Biochemist: The target is uS10, a protein of the small ribosomal subunit, from a Chloroflexota bacterium.

Target sequence: MPRRSKSRAPIVQPTRRLQIVLRSVDHRVVDQACLRLTQVAERAGGVVEGPYPLPSAPSSHEGMRTHVRRLDLVDPGAELLGMLRGFDLPSGVEIELAG

The starting design is an 80-residue minibinder: SEEEIKEYAKEMMKEALEAIEAGKISKSSALIDGFMLVSMVAEMRGEKISVKLSSKELKKMSKDEFNKLMKKLEKIIEKQ

A model of the two together, with the target as the first chain:
């Protein structure tokens, strides 16, 4: 009795992106974090787009602005796990992950 | 398959927690790895997820609190 499997067309899905948004009141810290994250991901064979500067936001303190950068990991797969082992989130940085 | 990714995610999260205890990786890298796996399963279900944390919050988290955060993410992939 043959077991009928579903059609095995290649799984063609829209390119998945893991968005990594970094925020800090110190633009040097956020830019260095972006550079480091990109270096670590690319060293592991990942594909990174960005960093994209996003509009700054007022901080809770007068005269201070929050600098915002977005990185996209393009189509990260399970083989990329552990690729960020050399990355540590710097002090004063907020990270948001969206996927 | 979704079930294979779920099993892989559980194993990888356990390994990440052990690696954090051994000082081999940071909480931030473990969070990104765990989120990547959970978001992969969520996307198969047509769902989007997000998490937002500061470096200060991660640094202040106890081991138990971080484990609870990772378990919360893991529960997302266990839902239908």
């Amino acid at each position: 009795m043959p077991r009928r499997s579903k059609s095995r067309a290649p799984i063609v899905q829209p390119t998945r992106r893991l968005q990594i948004v970094l925020r800090s009141v110190d633009h040097r810290v956020v830019d260095q974090a972006c550079l480091r994250l990109t270096q670590v991901a690319e060293r592991a064979g990942g594909v990174v787009e960005g960093p994209y500067p996003l509009p700054s936001a007022p901080s809770s303190h007068e005269g201070m602005r929050t600098h915002v950068r977005r990185l996209d990991l393009v189509d990260p797969g399970a083989e990329l796990l552990g690729m960020l082992r050399g990355f540590d989130l710097p002090s004063g940085v907020e990270i948001e992950l969206a996927g | 398959s979704e079930e294979e990714i779920k099993e892989y995610a559980k194993e990888m999260m356990k390994e990440a927690l052990e690696a954090i205890e051994a000082g081999k990786i940071s909480k931030s890298s473990a969070l990104i790895d765990g989120f990547m796996l959970v978001s992969m399963v969520a996307e198969m279900r047509g769902e989007k997820i997000s998490v937002k944390l500061s470096s200060k919050e991660l640094k202040k988290m106890s081991k138990d609190e971080f484990n609870k955060l990772m378990k919360k993410l893991e529960k997302i992939i266990e839902k239908q």

Where does it sit?

Structural biologist: Its second helix lies against a largely hydrophobic patch of the target, and its strand pairs with the target's strand from Glu94 to Gly99. All the structures and binding outcomes here are computed, not measured.

Biochemist: What is the expected outcome of the first binder edit, Glu43Asn?

Structural biologist: Predicted binding is about the same. This second-helix position still touches target Arg16 but loses its salt bridge, and binder Ser39 loses its hydrogen bond to that arginine. Both seem dispensable here. The starting design remains the running best.

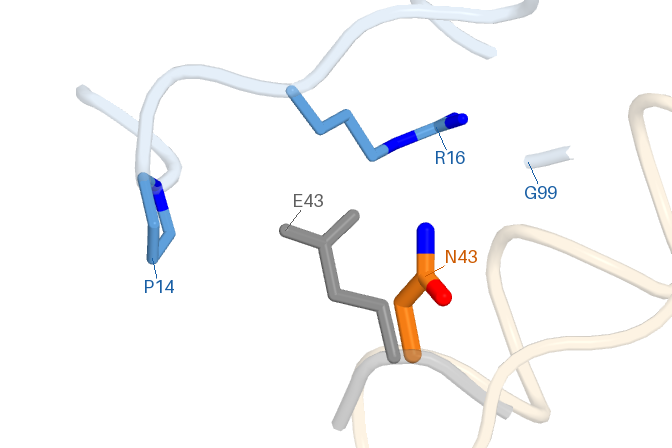
Glu43Asn near target Arg16, with the old side chain gray, the new one orange and target residues blue. Each close-up shows one of several predicted models, with close polar atoms joined by dashes; the description keeps to bonds found in a majority of the models.

Biochemist: With Leu31Trp, would binding suffer?

Structural biologist: Yes, heavily, the prediction says. Leu31, in the second helix, touches target Leu97. The variant has no reliable placement on the target, perhaps because the bulky ring cannot fit.

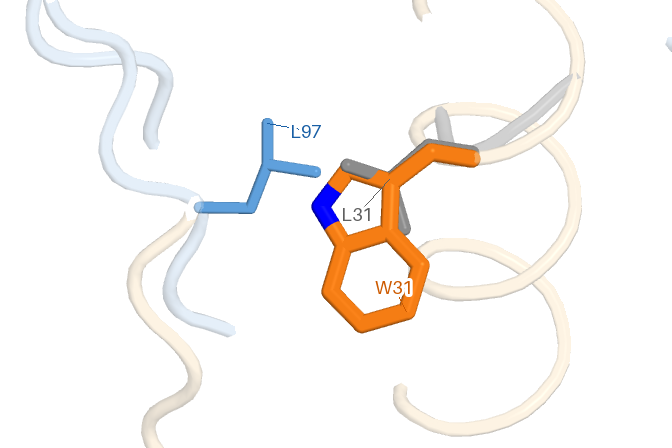
Leu31Trp laid onto the earlier design's pose, beside target Leu97.

Biochemist: Does Glu47Asp damage binding?

Structural biologist: It doesn't; predicted binding is stable. This loop residue only grazes target Gly99. The shorter aspartate keeps no steady contact, while binder Lys48 now meets Gly99. The edit is left out.

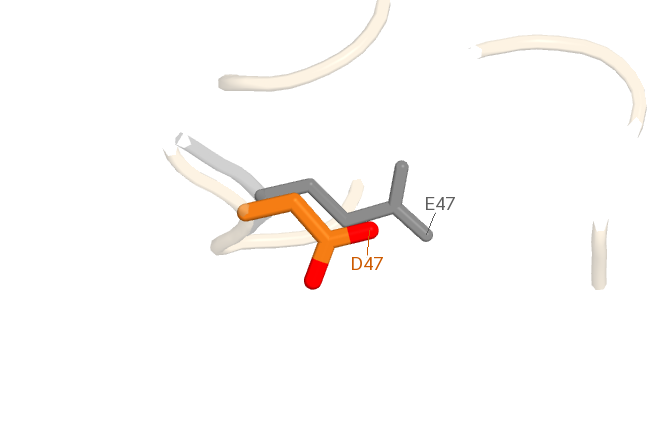
Glu47Asp, with no target residue close enough to be drawn.

Biochemist: What should we expect from Ser26Asn with Phe35Trp?

Structural biologist: Much weaker predicted binding. Loop residue Ser26 hydrogen-bonds to the backbone of target Phe87, and Phe35, in the second helix, rests against target Leu18, Leu97 and Ala98. The variant's position is uncertain. Either larger side chain might disturb the fit.

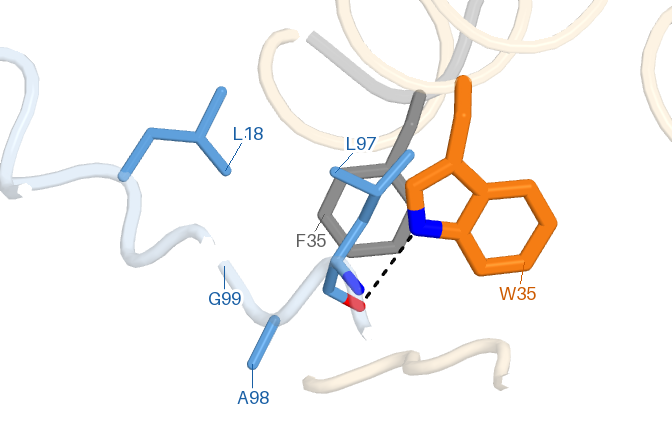
Phe35Trp with target Leu18, Leu97, Ala98 and Gly99.

Biochemist: Would Ile32Met hurt binding?

Structural biologist: Yes, binding is predicted to suffer. Ile32 reaches from the second helix into a cluster of target Leu84, Phe87, Ile95 and Leu97. Methionine gives no dependable pose, suggesting that branched shape matters here as well as hydrophobicity.

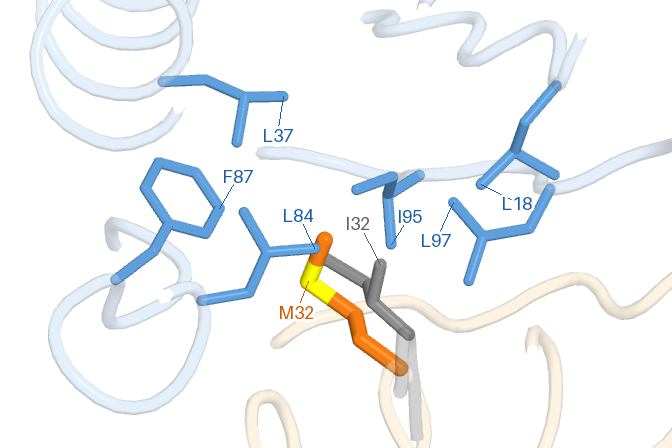
Ile32Met among target Leu84, Phe87, Ile95 and Leu97.

Biochemist: Assess whether Leu37Ala with Ser54Gly damages binding.

Structural biologist: It does, severely, in the prediction. Leu37, in the second helix, contacts target Leu81, and strand residue Ser54 contacts target Glu94. The variant cannot be placed with confidence. Alanine removes hydrophobic surface and glycine may loosen the strand, but their effects cannot be separated.

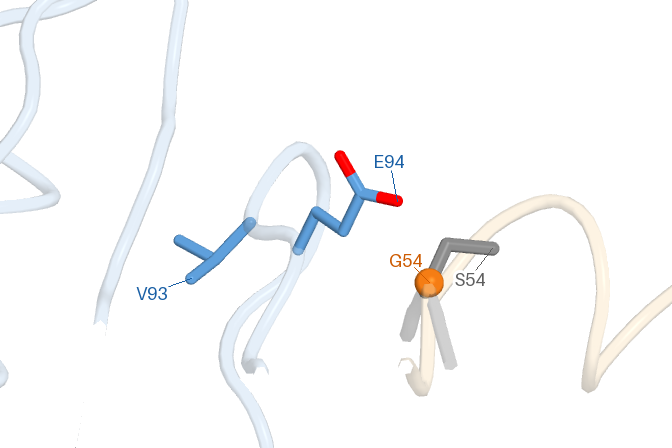
Ser54Gly beside target Val93 and Glu94.

Biochemist: What is the likely outcome of Leu53Met?

Structural biologist: Binding is predicted to improve, making this the running best. The strand's backbone hydrogen bond to target Ile95 persists, and binder Lys48 gains contact with target Gly99. These contacts don't really explain the gain.

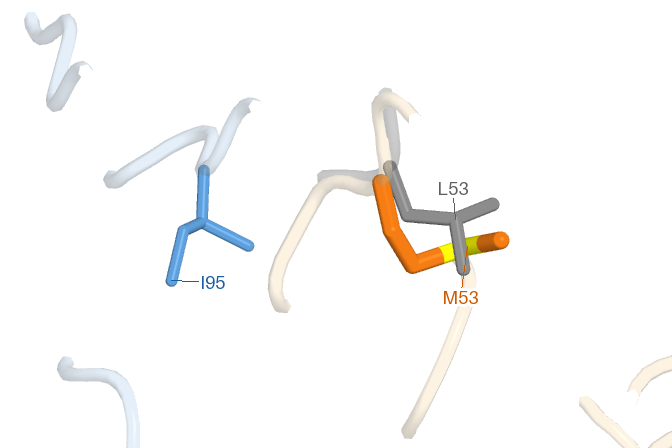
Leu53Met next to target Ile95.

Biochemist: If Lys52Arg is added, does binding suffer?

Structural biologist: No, it is expected to hold steady. On the strand, Lys52 touches target Glu94 and Glu96, near the like-charged target Arg23. Arginine retains only the Glu96 contact, while binder Lys59 gains a hydrogen bond to target Ser91. Lysine stays.

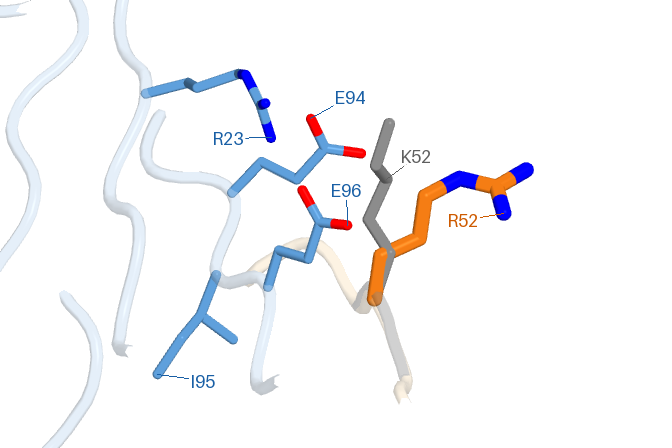
Lys52Arg with target Arg23, Glu94 and Glu96.

Biochemist: Does Leu31Val damage binding?

Structural biologist: It does; predicted binding falls sharply, and the pose becomes unreliable. Leu31 only brushes target Leu97 in the running best, which hardly explains this. Since larger and smaller replacements both fare badly, leucine may help hold the binder's own shape.

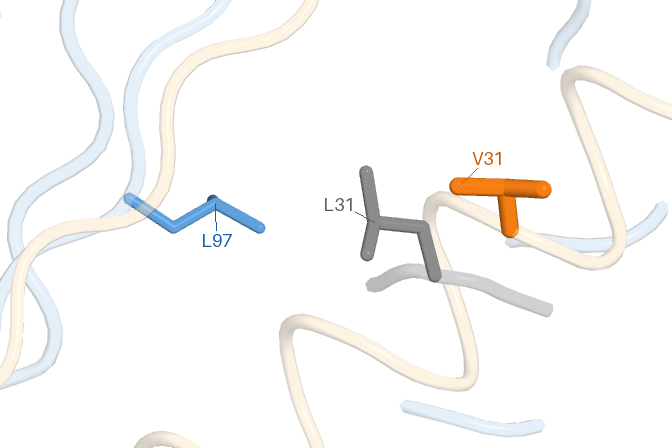
Leu31Val beside target Leu97.

Biochemist: What do you expect from Asp33Phe?

Structural biologist: Modelled binding is stronger, and this becomes the running best. This second-helix aspartate hydrogen-bonds to the backbone of target Gly82, whereas phenylalanine lies against target Ala78, Leu80 and Leu81. A ring plausibly suits that greasy surface better than a charge. Neighbors shift too: binder Ser29 reaches target Leu84, and binder Leu37 leaves target Leu81.

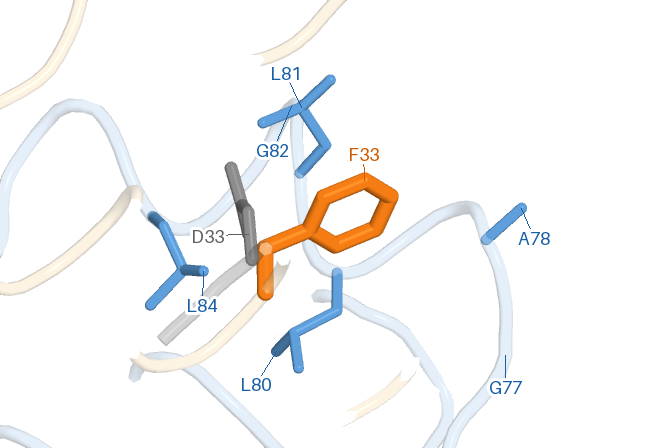
Asp33Phe with target Ala78, Leu80, Leu81 and Gly82.

Biochemist: Would binding suffer with Phe33Ala and Ser50Thr?

Structural biologist: Yes, the model has it weakening. Alanine only skims target Leu80, Leu81 and Leu84, while strand residue 50 touches target Ala98 either way. Binder Val51 also loses its side-chain contact with target Leu97. Losing the ring is a plausible cause, though this step doesn't isolate it.

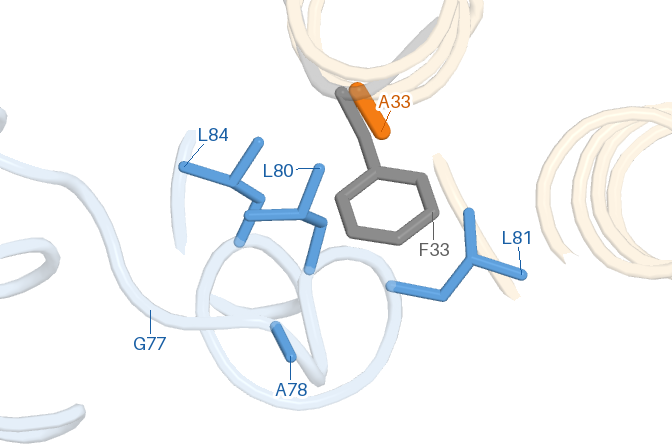
Phe33Ala near target Leu80, Leu81 and Leu84.

Biochemist: Assess whether Ser26Thr harms binding.

Structural biologist: It doesn't; computed binding is stable. Threonine preserves the hydrogen bond to target Phe87's backbone and the contact with target Asp88, so either small hydroxyl residue seems to serve. Serine stays.

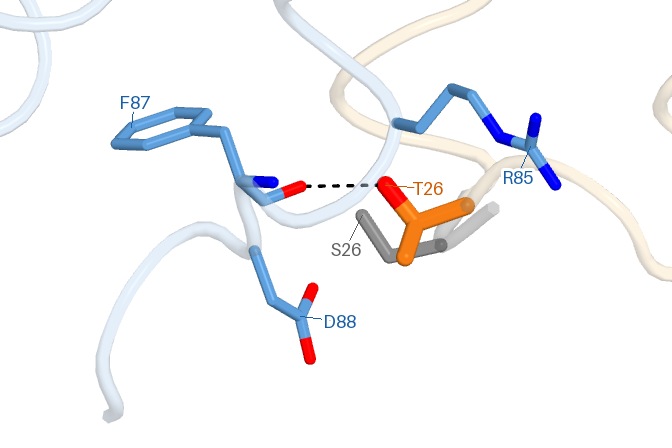
Ser26Thr beside target Phe87 and Asp88.

Biochemist: What is the expected outcome of Glu15Gln?

Structural biologist: Little predicted change. This first-helix glutamate has no lasting target contact, and glutamine merely grazes target Leu81. The position looks peripheral, and the edit isn't kept.

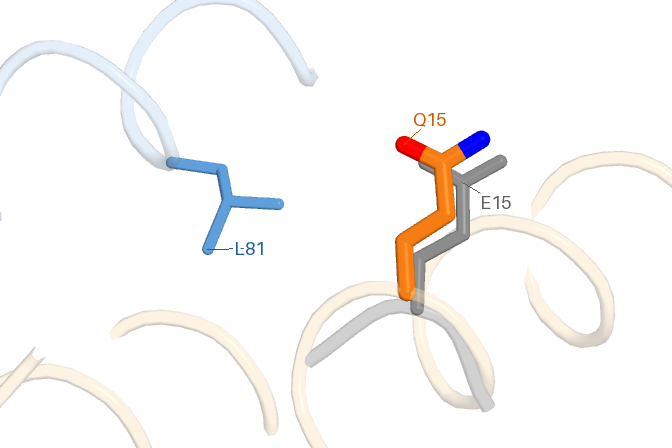
Glu15Gln near target Leu81.

Biochemist: With Ser28Ile and Met36Asn together, would binding suffer?

Structural biologist: No, it is predicted to improve, and both enter the running best. They sit in the second helix. Ser28 hydrogen-bonds to target Asp88 and the Leu89 backbone; isoleucine instead nestles against target Phe87, Asp88, Leu89 and Ile95. Met36 touches target Pro76, Gly77 and Leu80; asparagine trades Gly77 for target Leu18 and hydrogen-bonds to target Arg16, as binder Ser39 now does too. Added hydrophobic burial and polar pairing could each help, so neither edit gets sole credit.

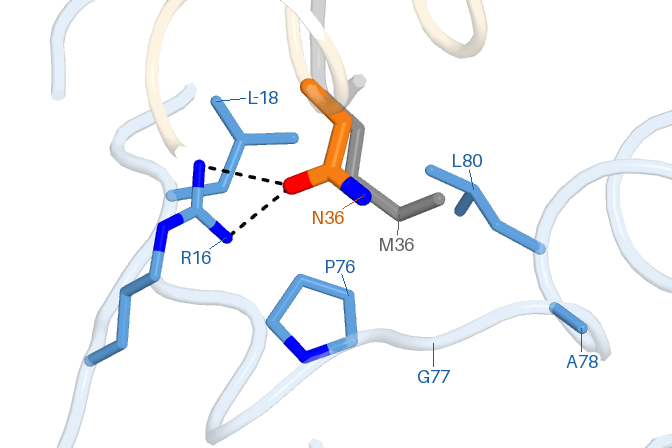
Met36Asn with target Arg16, Leu18, Pro76 and Leu80.

Biochemist: Does Lys48Leu damage binding?

Structural biologist: It doesn't; predicted binding holds. Either side chain in this loop makes only glancing contact with target Gly99. Binder Asn36 gains a hydrogen bond to target Pro76's backbone, without evident benefit. Lysine stays.

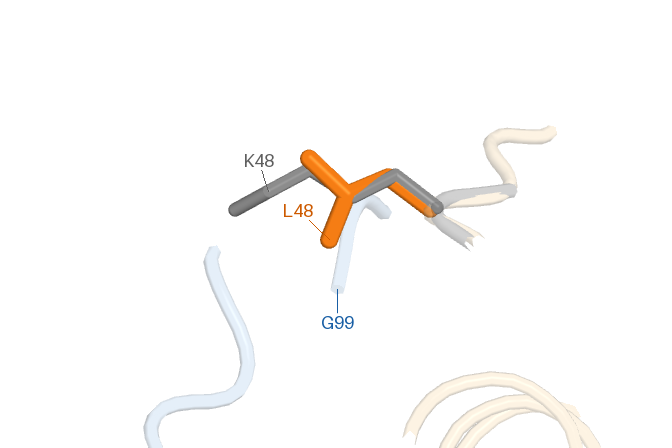
Lys48Leu near target Gly99, with the old binder laid onto the new pose.

Biochemist: What should we expect from Lys52Arg on this running best?

Structural biologist: Computed binding is essentially unchanged. Arginine adds salt bridges to the target Glu94 and Glu96 that lysine already touches, but remains near target Arg23. Repulsion or competition from water may offset the pairing. The edit isn't kept.

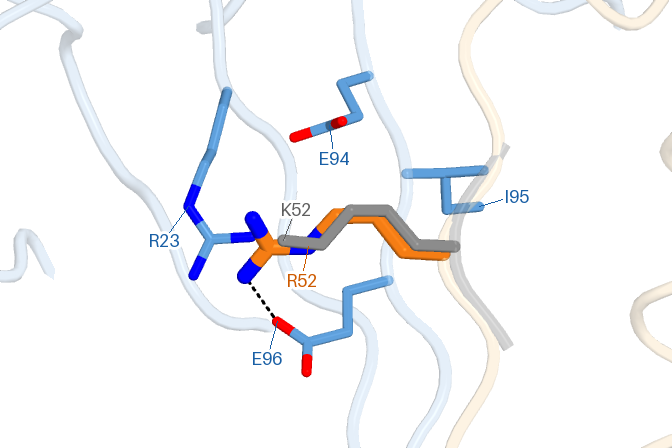
Lys52Arg among target Arg23, Glu94 and Glu96.

Biochemist: Which design is best overall?

Structural biologist: The one carrying Leu53Met, Asp33Phe, Ser28Ile and Met36Asn. Its predicted binding is far better than the starting design's, with a confidently modelled interface.

Final sequence: SEEEIKEYAKEMMKEALEAIEAGKISKISALIFGFNLVSMVAEMRGEKISVKMSSKELKKMSKDEFNKLMKKLEKIIEKQ

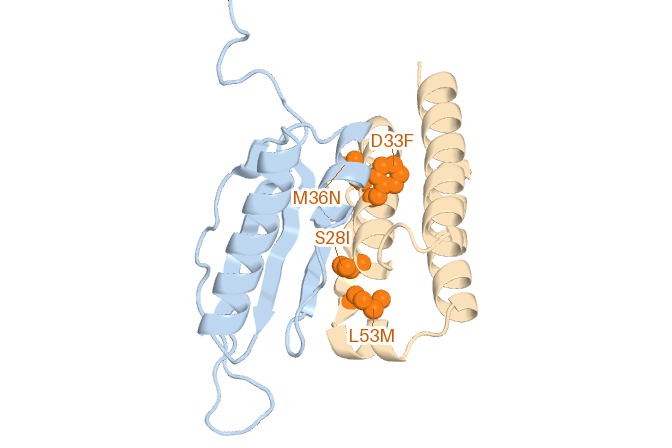
The final complex, target pale blue and binder pale orange, with side chains that differ from the start as orange spheres.

Biochemist: So what does this target want from a binder?

Structural biologist: The predictions favor a hydrophobic helix face: branched Ile32 in the cluster around target Phe87 and Ile95, and aromatic Phe33 against target Leu80 and Leu81, with Phe35 retained by target Leu18 and Leu97. As a pair, they favor Ile28 near target Leu89 and polar Asn36 facing target Arg16. Alongside, the binder's strand pairs its backbone with the target's through Ile49, Val51 and Met53, with methionine preferred to leucine at 53. Serine or threonine suits binder position 26.

They argue against resizing binder Leu31, methionine at 32 and aspartate at 33. The pairs Ser26Asn with Phe35Trp, Leu37Ala with Ser54Gly, and Phe33Ala with Ser50Thr are also best avoided. Salt bridges at binder positions 43 and 52, and the edits tried at 15, 47 and 48, make little predicted difference.